Researcher: The surface this minibinder covers on the excisionase from Sphingobium yanoikuyae spans a helix, the loop after it and neighbouring strands.

The target sequence is: MNQSRYVRVRKFAEISGYTEKAIYRKIEDGVWLAGKEFRRAPDGNICIDIEGYEKWVEAGRAAASRR

The starting binder is: NNNPSDDEEDEREFEALKRDVGRQIAEMRGLDPEAFLRSDDRRDAVLTFAAEYAGSLRALFRRWKANGRTISLRAIAAQ

In silico complex, binder last:
Amino acid sequence: MNQSRYVRVRKFAEISGYTEKAIYRKIEDGVWLAGKEFRRAPDGNICIDIEGYEKWVEAGRAAASRR
Amino acid sequence: NNNPSDDEEDEREFEALKRDVGRQIAEMRGLDPEAFLRSDDRRDAVLTFAAEYAGSLRALFRRWKANGRTISLRAIAAQ
Repeated sequence: MNQSRYVRVRKFAEISGYTEKAIYRKIEDGVWLAGKEFRRAPDGNICIDIEGYEKWVEAGRAAASRR
Repeated sequence: NNNPSDDEEDEREFEALKRDVGRQIAEMRGLDPEAFLRSDDRRDAVLTFAAEYAGSLRALFRRWKANGRTISLRAIAAQ
């Protein structure tokens, strides 16, 4: 089972099907926030927090669910 | 005003803000601004500054417009 928590933007695009442009746009627009869906790695590069992304996706599903 | 030409002007100003912030970051780091603005490093540097200072680049853009389209990273760093 693949349980990587943090991935570089290029890798996340490969995994998710989003383009890199779309990913950066969500970050720019504040759809994804530092400390939630992404963070700065110590080398200065942006990494996507897979757990944060999954929570973001499920937030709409949880709101619609009656479970 | 929310007609299509205003959206295009917003995008031009949004890109202008990114360039201005990127230029200031390069200057503070002692780097050549023109070379830095063309690098992939500029994108992440601008995004992380905006996230830390304003919450997002879009939020920074709104503040920048509200404040007369000016920002000084050196002044912010001195606080």

How do they meet?

Modeller: The structures and outcomes here all come from computation, not measurement. The binder's third helix lays Arg43, Asp44, Leu47 and Thr48 across a patch formed by target Tyr24, Ile27, Arg40, Asn45 and Ile46. Binder Phe14 and Lys18 in the first helix, and Leu57 and Arg58 in the fourth, surround target Glu28, while binder Glu11 pairs with target Arg25. This design is the running best until a candidate beats it.

Researcher: What happens with glutamate in place of the binder's Lys18 and valine in place of Arg43?

Modeller: Predicted affinity falls steeply, and no reliable pose emerges. Lys18 forms a salt bridge with target Glu28, which glutamate would repel, and valine may be too short to cover target Tyr24 as Arg43 does. Either edit could be responsible.

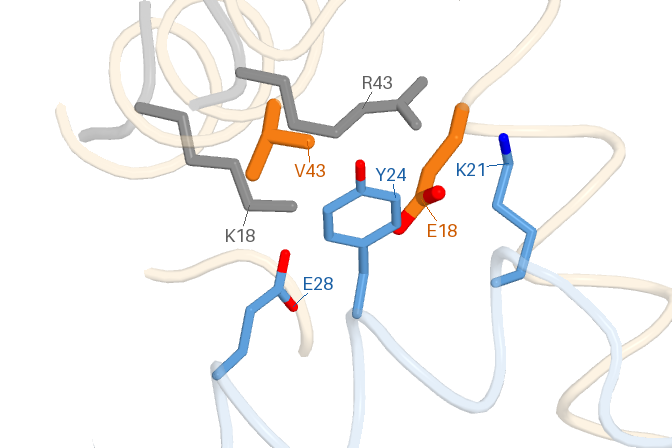
Valine for Arg43 and glutamate for Lys18 near target Lys21, Tyr24 and Glu28, with old side chains gray, new ones orange and target residues blue. The close-ups each come from a single predicted structure, whose polar contacts are dashed; the text goes by what most predictions agree on, which may be fewer bonds.

Researcher: And glutamate in place of both Asp44 and Ser56?

Modeller: This candidate comes out far behind in the prediction, with its placement uncertain. Asp44 rests against target Asn45 and Ile46 and hydrogen-bonds to the Ile46 backbone, an arrangement a longer side chain may strain. The loop residue Ser56 only grazes the target, but near Glu28 and Asp29, where more negative charge could be unwelcome.

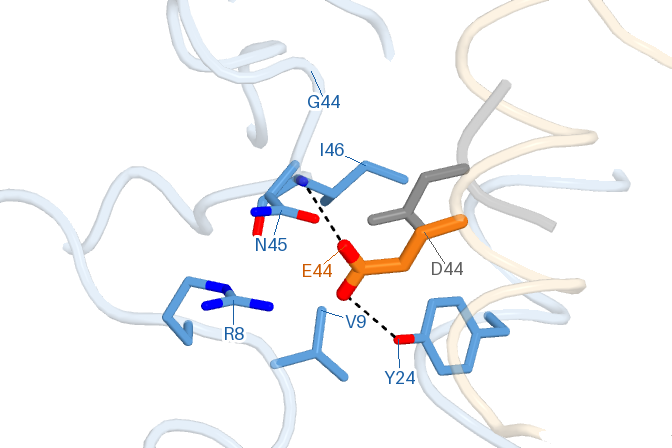
Glutamate for Asp44, with target Tyr24, Asn45 and Ile46 among the residues drawn.

Researcher: How about methionine in place of Leu47 and histidine in place of Leu57?

Modeller: The pair is predicted to be very damaging, leaving no dependable pose. Leu47 nestles among target Tyr24, Ile27, Glu28 and Ile46, while Leu57 lies against Glu28 and shares a backbone hydrogen bond with it. A more flexible chain and a polar ring may fit these spots poorly.

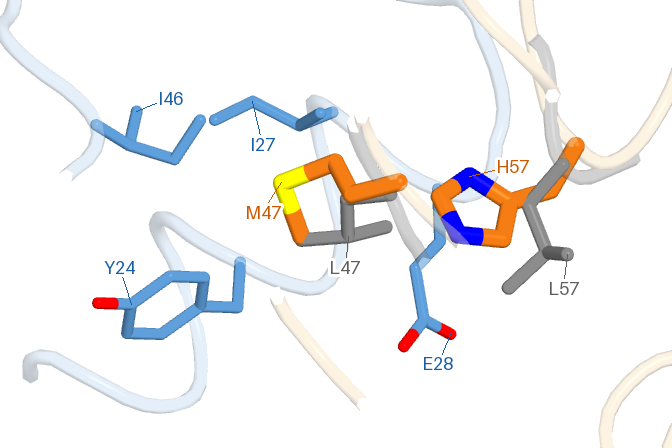
Methionine for Leu47 and histidine for Leu57, beside target Tyr24, Ile27, Glu28 and Ile46.

Researcher: What about serine in place of Lys18 and glutamate in place of Arg58?

Modeller: Predicted affinity falls sharply, and the binder finds no convincing position. Lys18 and Arg58 form salt bridges with target Glu28 and Asp29 respectively. Removing one positive charge and reversing the other probably leaves that acidic pair facing an unsuitable surface.

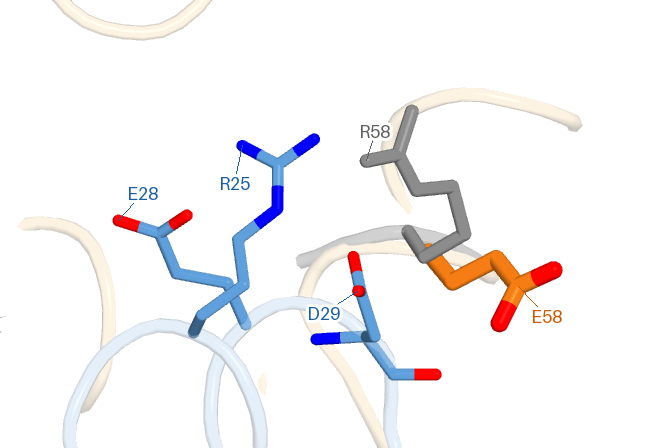
Glutamate for Arg58, overlaid on the earlier design's pose, near target Arg25, Glu28 and Asp29.

Researcher: Suppose we have leucine in place of Glu13 and alanine in place of Leu57?

Modeller: That comes out ahead in the prediction, and both edits enter the running best. Position 13, in the first helix, has no lasting target contact either way. Ala57 keeps the backbone hydrogen bond and the packing with target Glu28, so neither needs leucine's bulk. Binder Ala51 now meets target Phe38, while Leu47 loses touch with target Ile46. The smaller side chain may let the binder settle differently, though the edits are not separated.

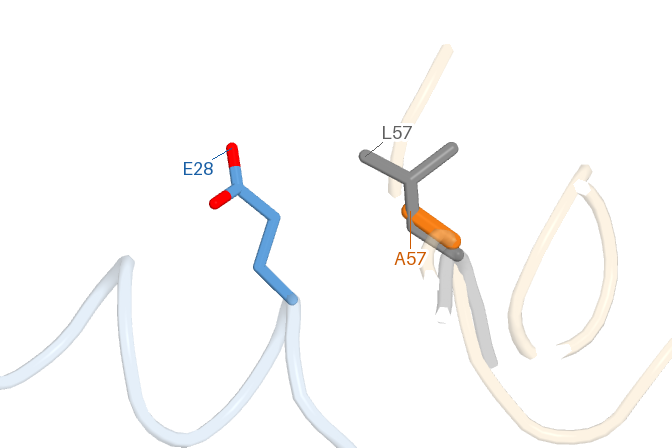
Alanine for Leu57 beside target Glu28.

Researcher: What does alanine in place of Lys18 do, with serine in place of Asp44?

Modeller: It is predicted to be severely damaging, with no trustworthy pose. Alanine cannot form the salt bridge to target Glu28. In the running best, Asp44 hydrogen-bonds to target Tyr24 as well as the Ile46 backbone, and serine is probably too short to span them.

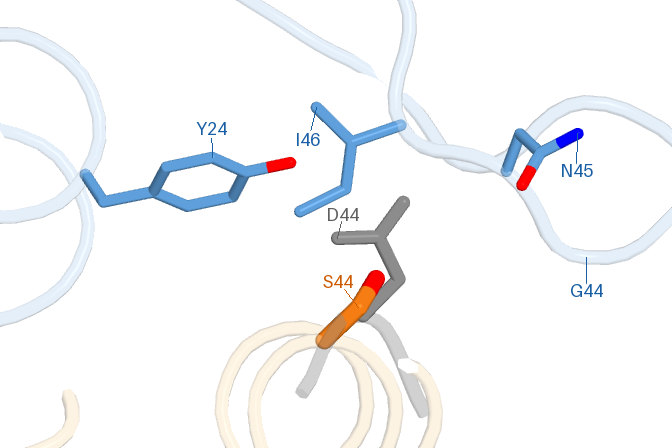
Serine for Asp44, overlaid on the earlier design's pose, near target Tyr24, Gly44, Asn45 and Ile46.

Researcher: And methionine in place of Phe14, with proline in place of Ala51?

Modeller: The candidate lands far behind in the prediction, without a well-defined pose. Methionine gives up the flat ring that lies against target Glu28. Proline lacks the backbone hydrogen a helix needs, so it may distort the third helix just where Ala51 meets target Phe38.

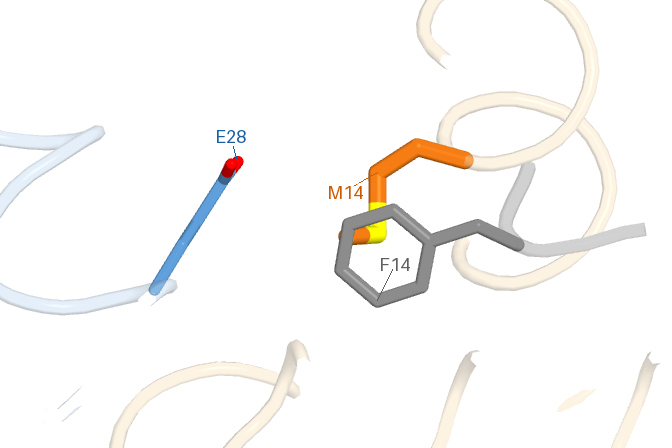
Methionine for Phe14 beside target Glu28.

Researcher: How does histidine in place of Arg43 fare, with leucine in place of Glu52?

Modeller: Predicted affinity falls a long way. His43 still lies against target Tyr24, and position 52 only brushes target Arg40, before and after. Binder Leu47 regains target Ile46, but Ala51 loses target Phe38. These modest shifts don't explain so large a drop.

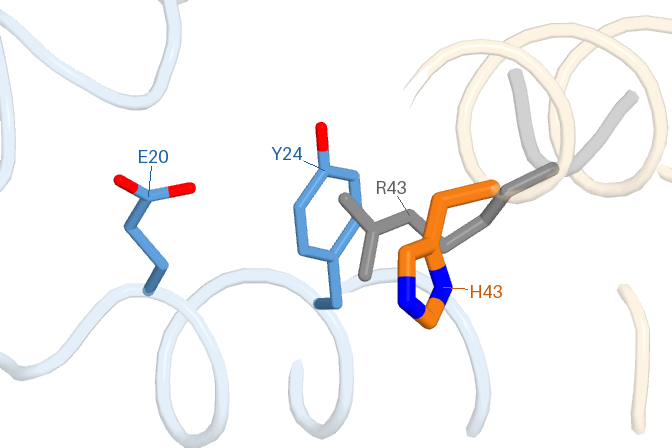
Histidine for Arg43 near target Glu20 and Tyr24.

Researcher: What about asparagine in place of Arg43 and glutamate in place of Asp44?

Modeller: Together they are predicted to be highly damaging. Glu44 keeps the hydrogen bonds to target Tyr24 and the Ile46 backbone, but trades packing on Asn45 for packing on Tyr24. The short Asn43 scarcely reaches that tyrosine, and losing arginine's cover of the ring may contribute.

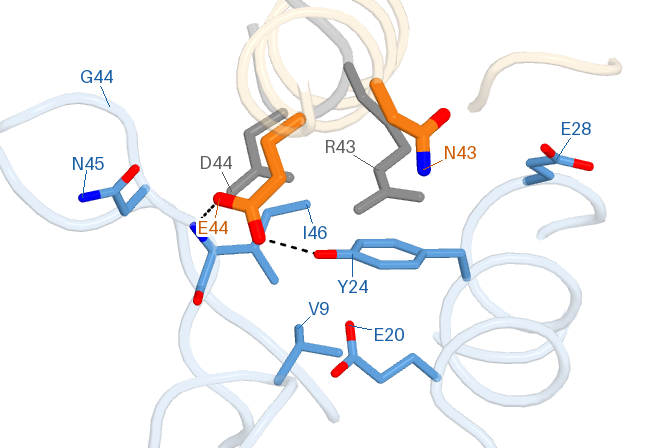
Asparagine for Arg43 and glutamate for Asp44, with target Tyr24, Asn45 and Ile46 among the residues drawn.

Researcher: And glutamate in place of Asp20, with leucine in place of Thr48?

Modeller: Predicted affinity rises, and the running best takes on both edits. Thr48 touches target Arg40 and Ile46, and leucine keeps these while extending to Phe38 and Asn45. A larger nonpolar side chain plausibly fills this strand surface better. Position 20, in the first helix, makes no consistent target contact, so Leu48 is the likelier cause, though it is not isolated.

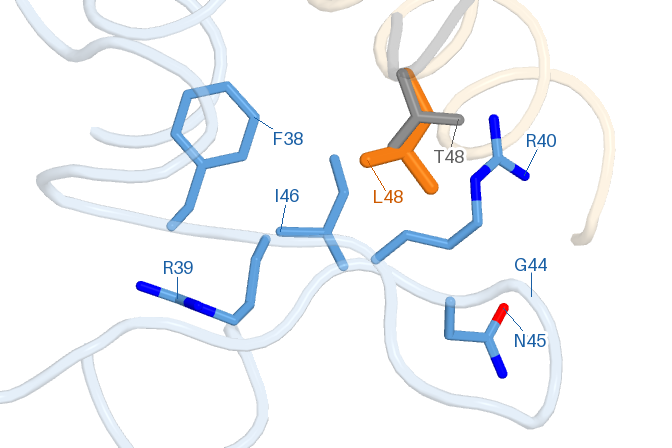
Leucine for Thr48 against target Phe38, Arg39, Arg40, Gly44, Asn45 and Ile46.

Researcher: What comes of histidine in place of both Asp41 and Ser56?

Modeller: They are predicted to be tolerated, with about the same affinity, so neither is kept. Both original residues merely skim the target. His41 hydrogen-bonds to target Asn45, while His56 bonds to the target's Glu28 backbone and rests on Asp29 and Gly30. New bonds at an exposed edge may only replace bonds to water.

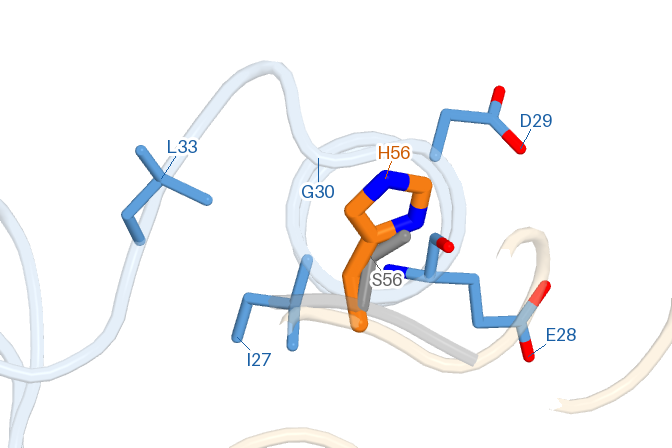
Histidine for Ser56 near target Ile27, Glu28, Asp29, Gly30 and Leu33.

Researcher: How about valine in place of Leu48 and glutamine in place of Arg62?

Modeller: This one comes out behind in the prediction. Valine touches target Arg40 and Ile46 but loses Phe38 and Asn45, resembling the original threonine. Position 62, in the fourth helix, has no stable target contact, so the result suggests leucine's reach matters beyond its being nonpolar.

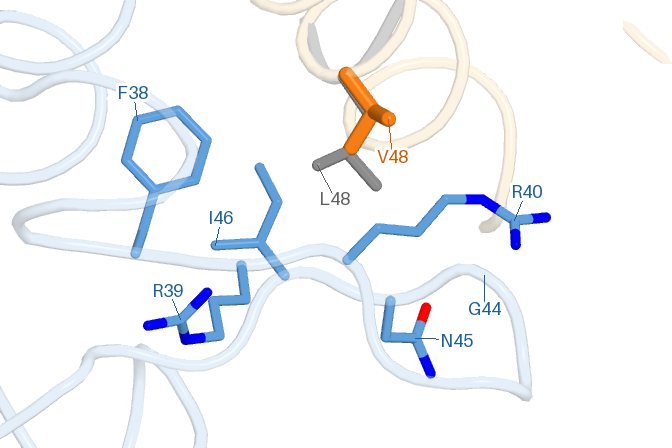
Valine for Leu48 near target Phe38, Arg39, Arg40, Gly44, Asn45 and Ile46.

Researcher: And glutamate in place of Asp44, with phenylalanine in place of Leu47?

Modeller: Predicted affinity falls. Glu44 keeps its hydrogen bonds and even gains a salt bridge to target Arg8, although it leaves Asn45. Phe47 meets target Tyr24, Ile27 and Glu28 just as leucine does. The contacts offer no clear reason, but the larger side chains may crowd this patch.

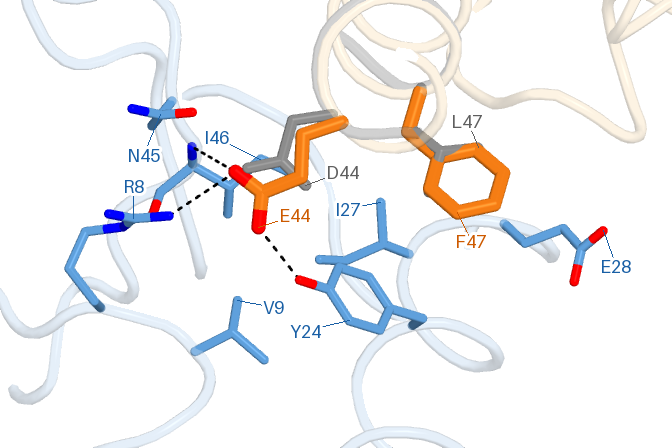
Glutamate for Asp44 and phenylalanine for Leu47, with target Arg8, Tyr24, Ile27 and Ile46 among the residues drawn.

Researcher: What about asparagine in place of Asp44 and tyrosine in place of Arg62?

Modeller: The pair is predicted to be damaging. Asn44 hydrogen-bonds to target Asn45 but loses the bonds to Tyr24 and the Ile46 backbone. Asparagine matches aspartate's size yet swaps an accepting oxygen for a donor group, which probably suits those partners less well. Tyr62 makes no regular target contact.

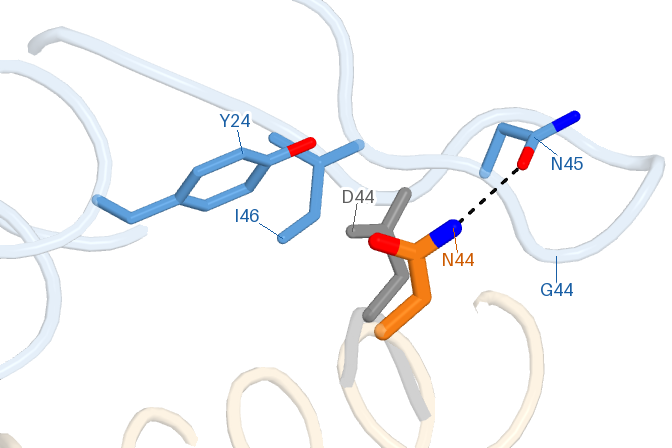
Asparagine for Asp44 near target Tyr24, Gly44, Asn45 and Ile46.

Researcher: Suppose valine goes in place of Leu47 and arginine in place of Ala57?

Modeller: The prediction puts that far behind. Val47 keeps leucine's partners and adds target Ile46. Arg57 gains a salt bridge to target Asp29 but sits near the like-charged Arg25. Meanwhile binder Phe14 and Lys18 both lose target Glu28, suggesting that the binder shifts and sacrifices more than it gains.

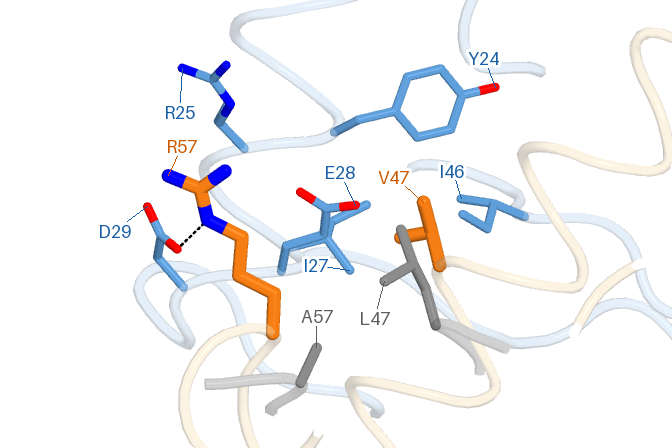
Valine for Leu47 and arginine for Ala57, near target Tyr24, Arg25, Ile27, Glu28, Asp29 and Ile46.

Researcher: And aspartate in place of Leu13, with lysine in place of Arg42?

Modeller: Predicted affinity holds about level, and the running best stands. Neither position engages the target consistently. Since an acidic residue can return to position 13 at no apparent cost, the earlier gain more likely came from Ala57.

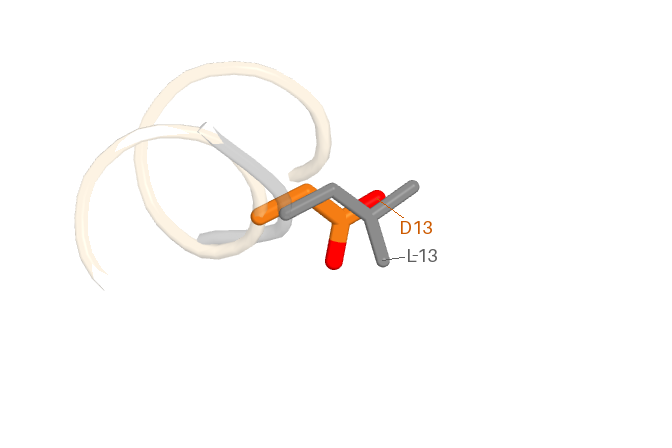
Aspartate for Leu13, with no target residue close enough to be drawn.

Researcher: How about tyrosine in place of Arg43 and glutamate in place of Ser56?

Modeller: This candidate comes out behind in the prediction. Tyr43 still lies against target Tyr24, though without arginine's charge. Glu56 now presses on target Glu28 and Gly30, bringing acid close to acid. Either change could account for the loss.

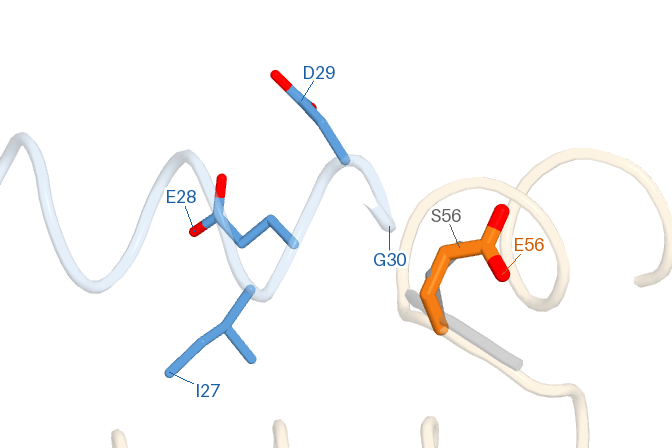
Glutamate for Ser56 near target Ile27, Glu28, Asp29 and Gly30.

Researcher: And glutamate in place of Lys18, with phenylalanine in place of Leu47?

Modeller: Predicted affinity falls heavily. Phe47 keeps leucine's partners, but Glu18 loses the salt bridge to target Glu28. Binder Arg58 pairs with Glu28 instead and stops packing against target Asp29. The earlier Phe47 candidate suffers less, which points toward the charge reversal, although that candidate also carries another edit.

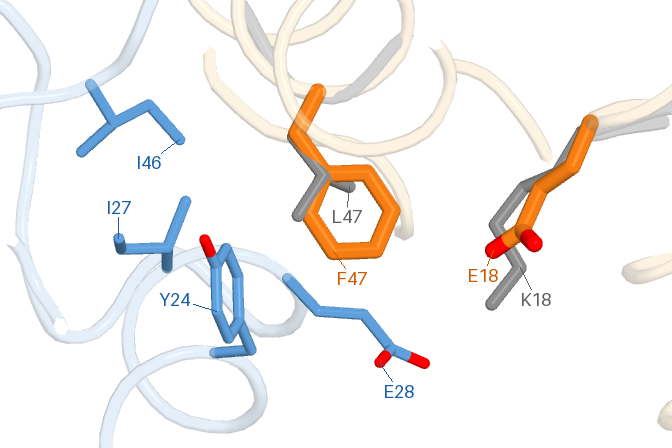
Phenylalanine for Leu47 and glutamate for Lys18, near target Tyr24, Ile27, Glu28 and Ile46.

Researcher: Which design is best overall?

Modeller: The one carrying Leu13, Glu20, Leu48 and Ala57. It comes out far ahead of the start in the prediction, with a confidently modelled interface that also includes a salt bridge from binder Glu52 to target Arg40.

Its sequence is: NNNPSDDEEDERLFEALKREVGRQIAEMRGLDPEAFLRSDDRRDAVLLFAAEYAGSARALFRRWKANGRTISLRAIAAQ

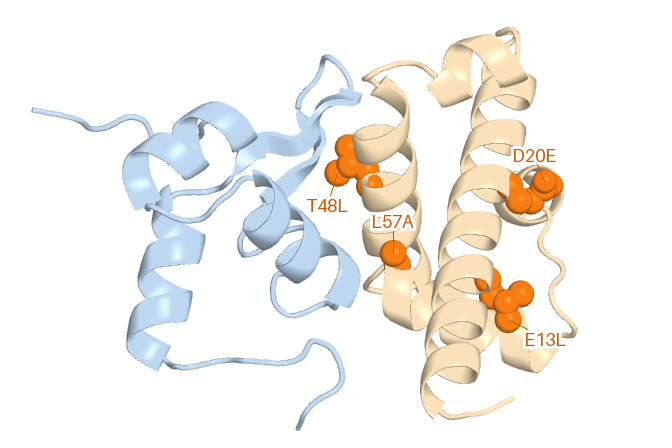
The final complex, with the target pale blue, the binder pale orange and side chains that differ from the start as orange spheres.

Researcher: So what does this target want from a binder?

Modeller: Because the edits come in pairs, each preference is an inference. Around target Glu28 and Asp29, the predictions favor positive charge at binder positions 18 and 58, the ring of Phe14, and a small residue at 57 that keeps the backbone hydrogen bond. Along the third helix, they favor arginine at 43 against target Tyr24, aspartate at 44 for its hydrogen bonds, and leucine at 47. Position 48 does best with a nonpolar side chain long enough to reach target Phe38, as leucine is, with Ala51 alongside.

The predictions disfavor acidic residues at binder positions 18, 56 and 58, histidine or arginine at 57, proline at 51, and even close substitutes at 44 and 47. They also give no support to adding a hydrogen bond or salt bridge at the expense of the fit around target Tyr24, Glu28 and Ile46.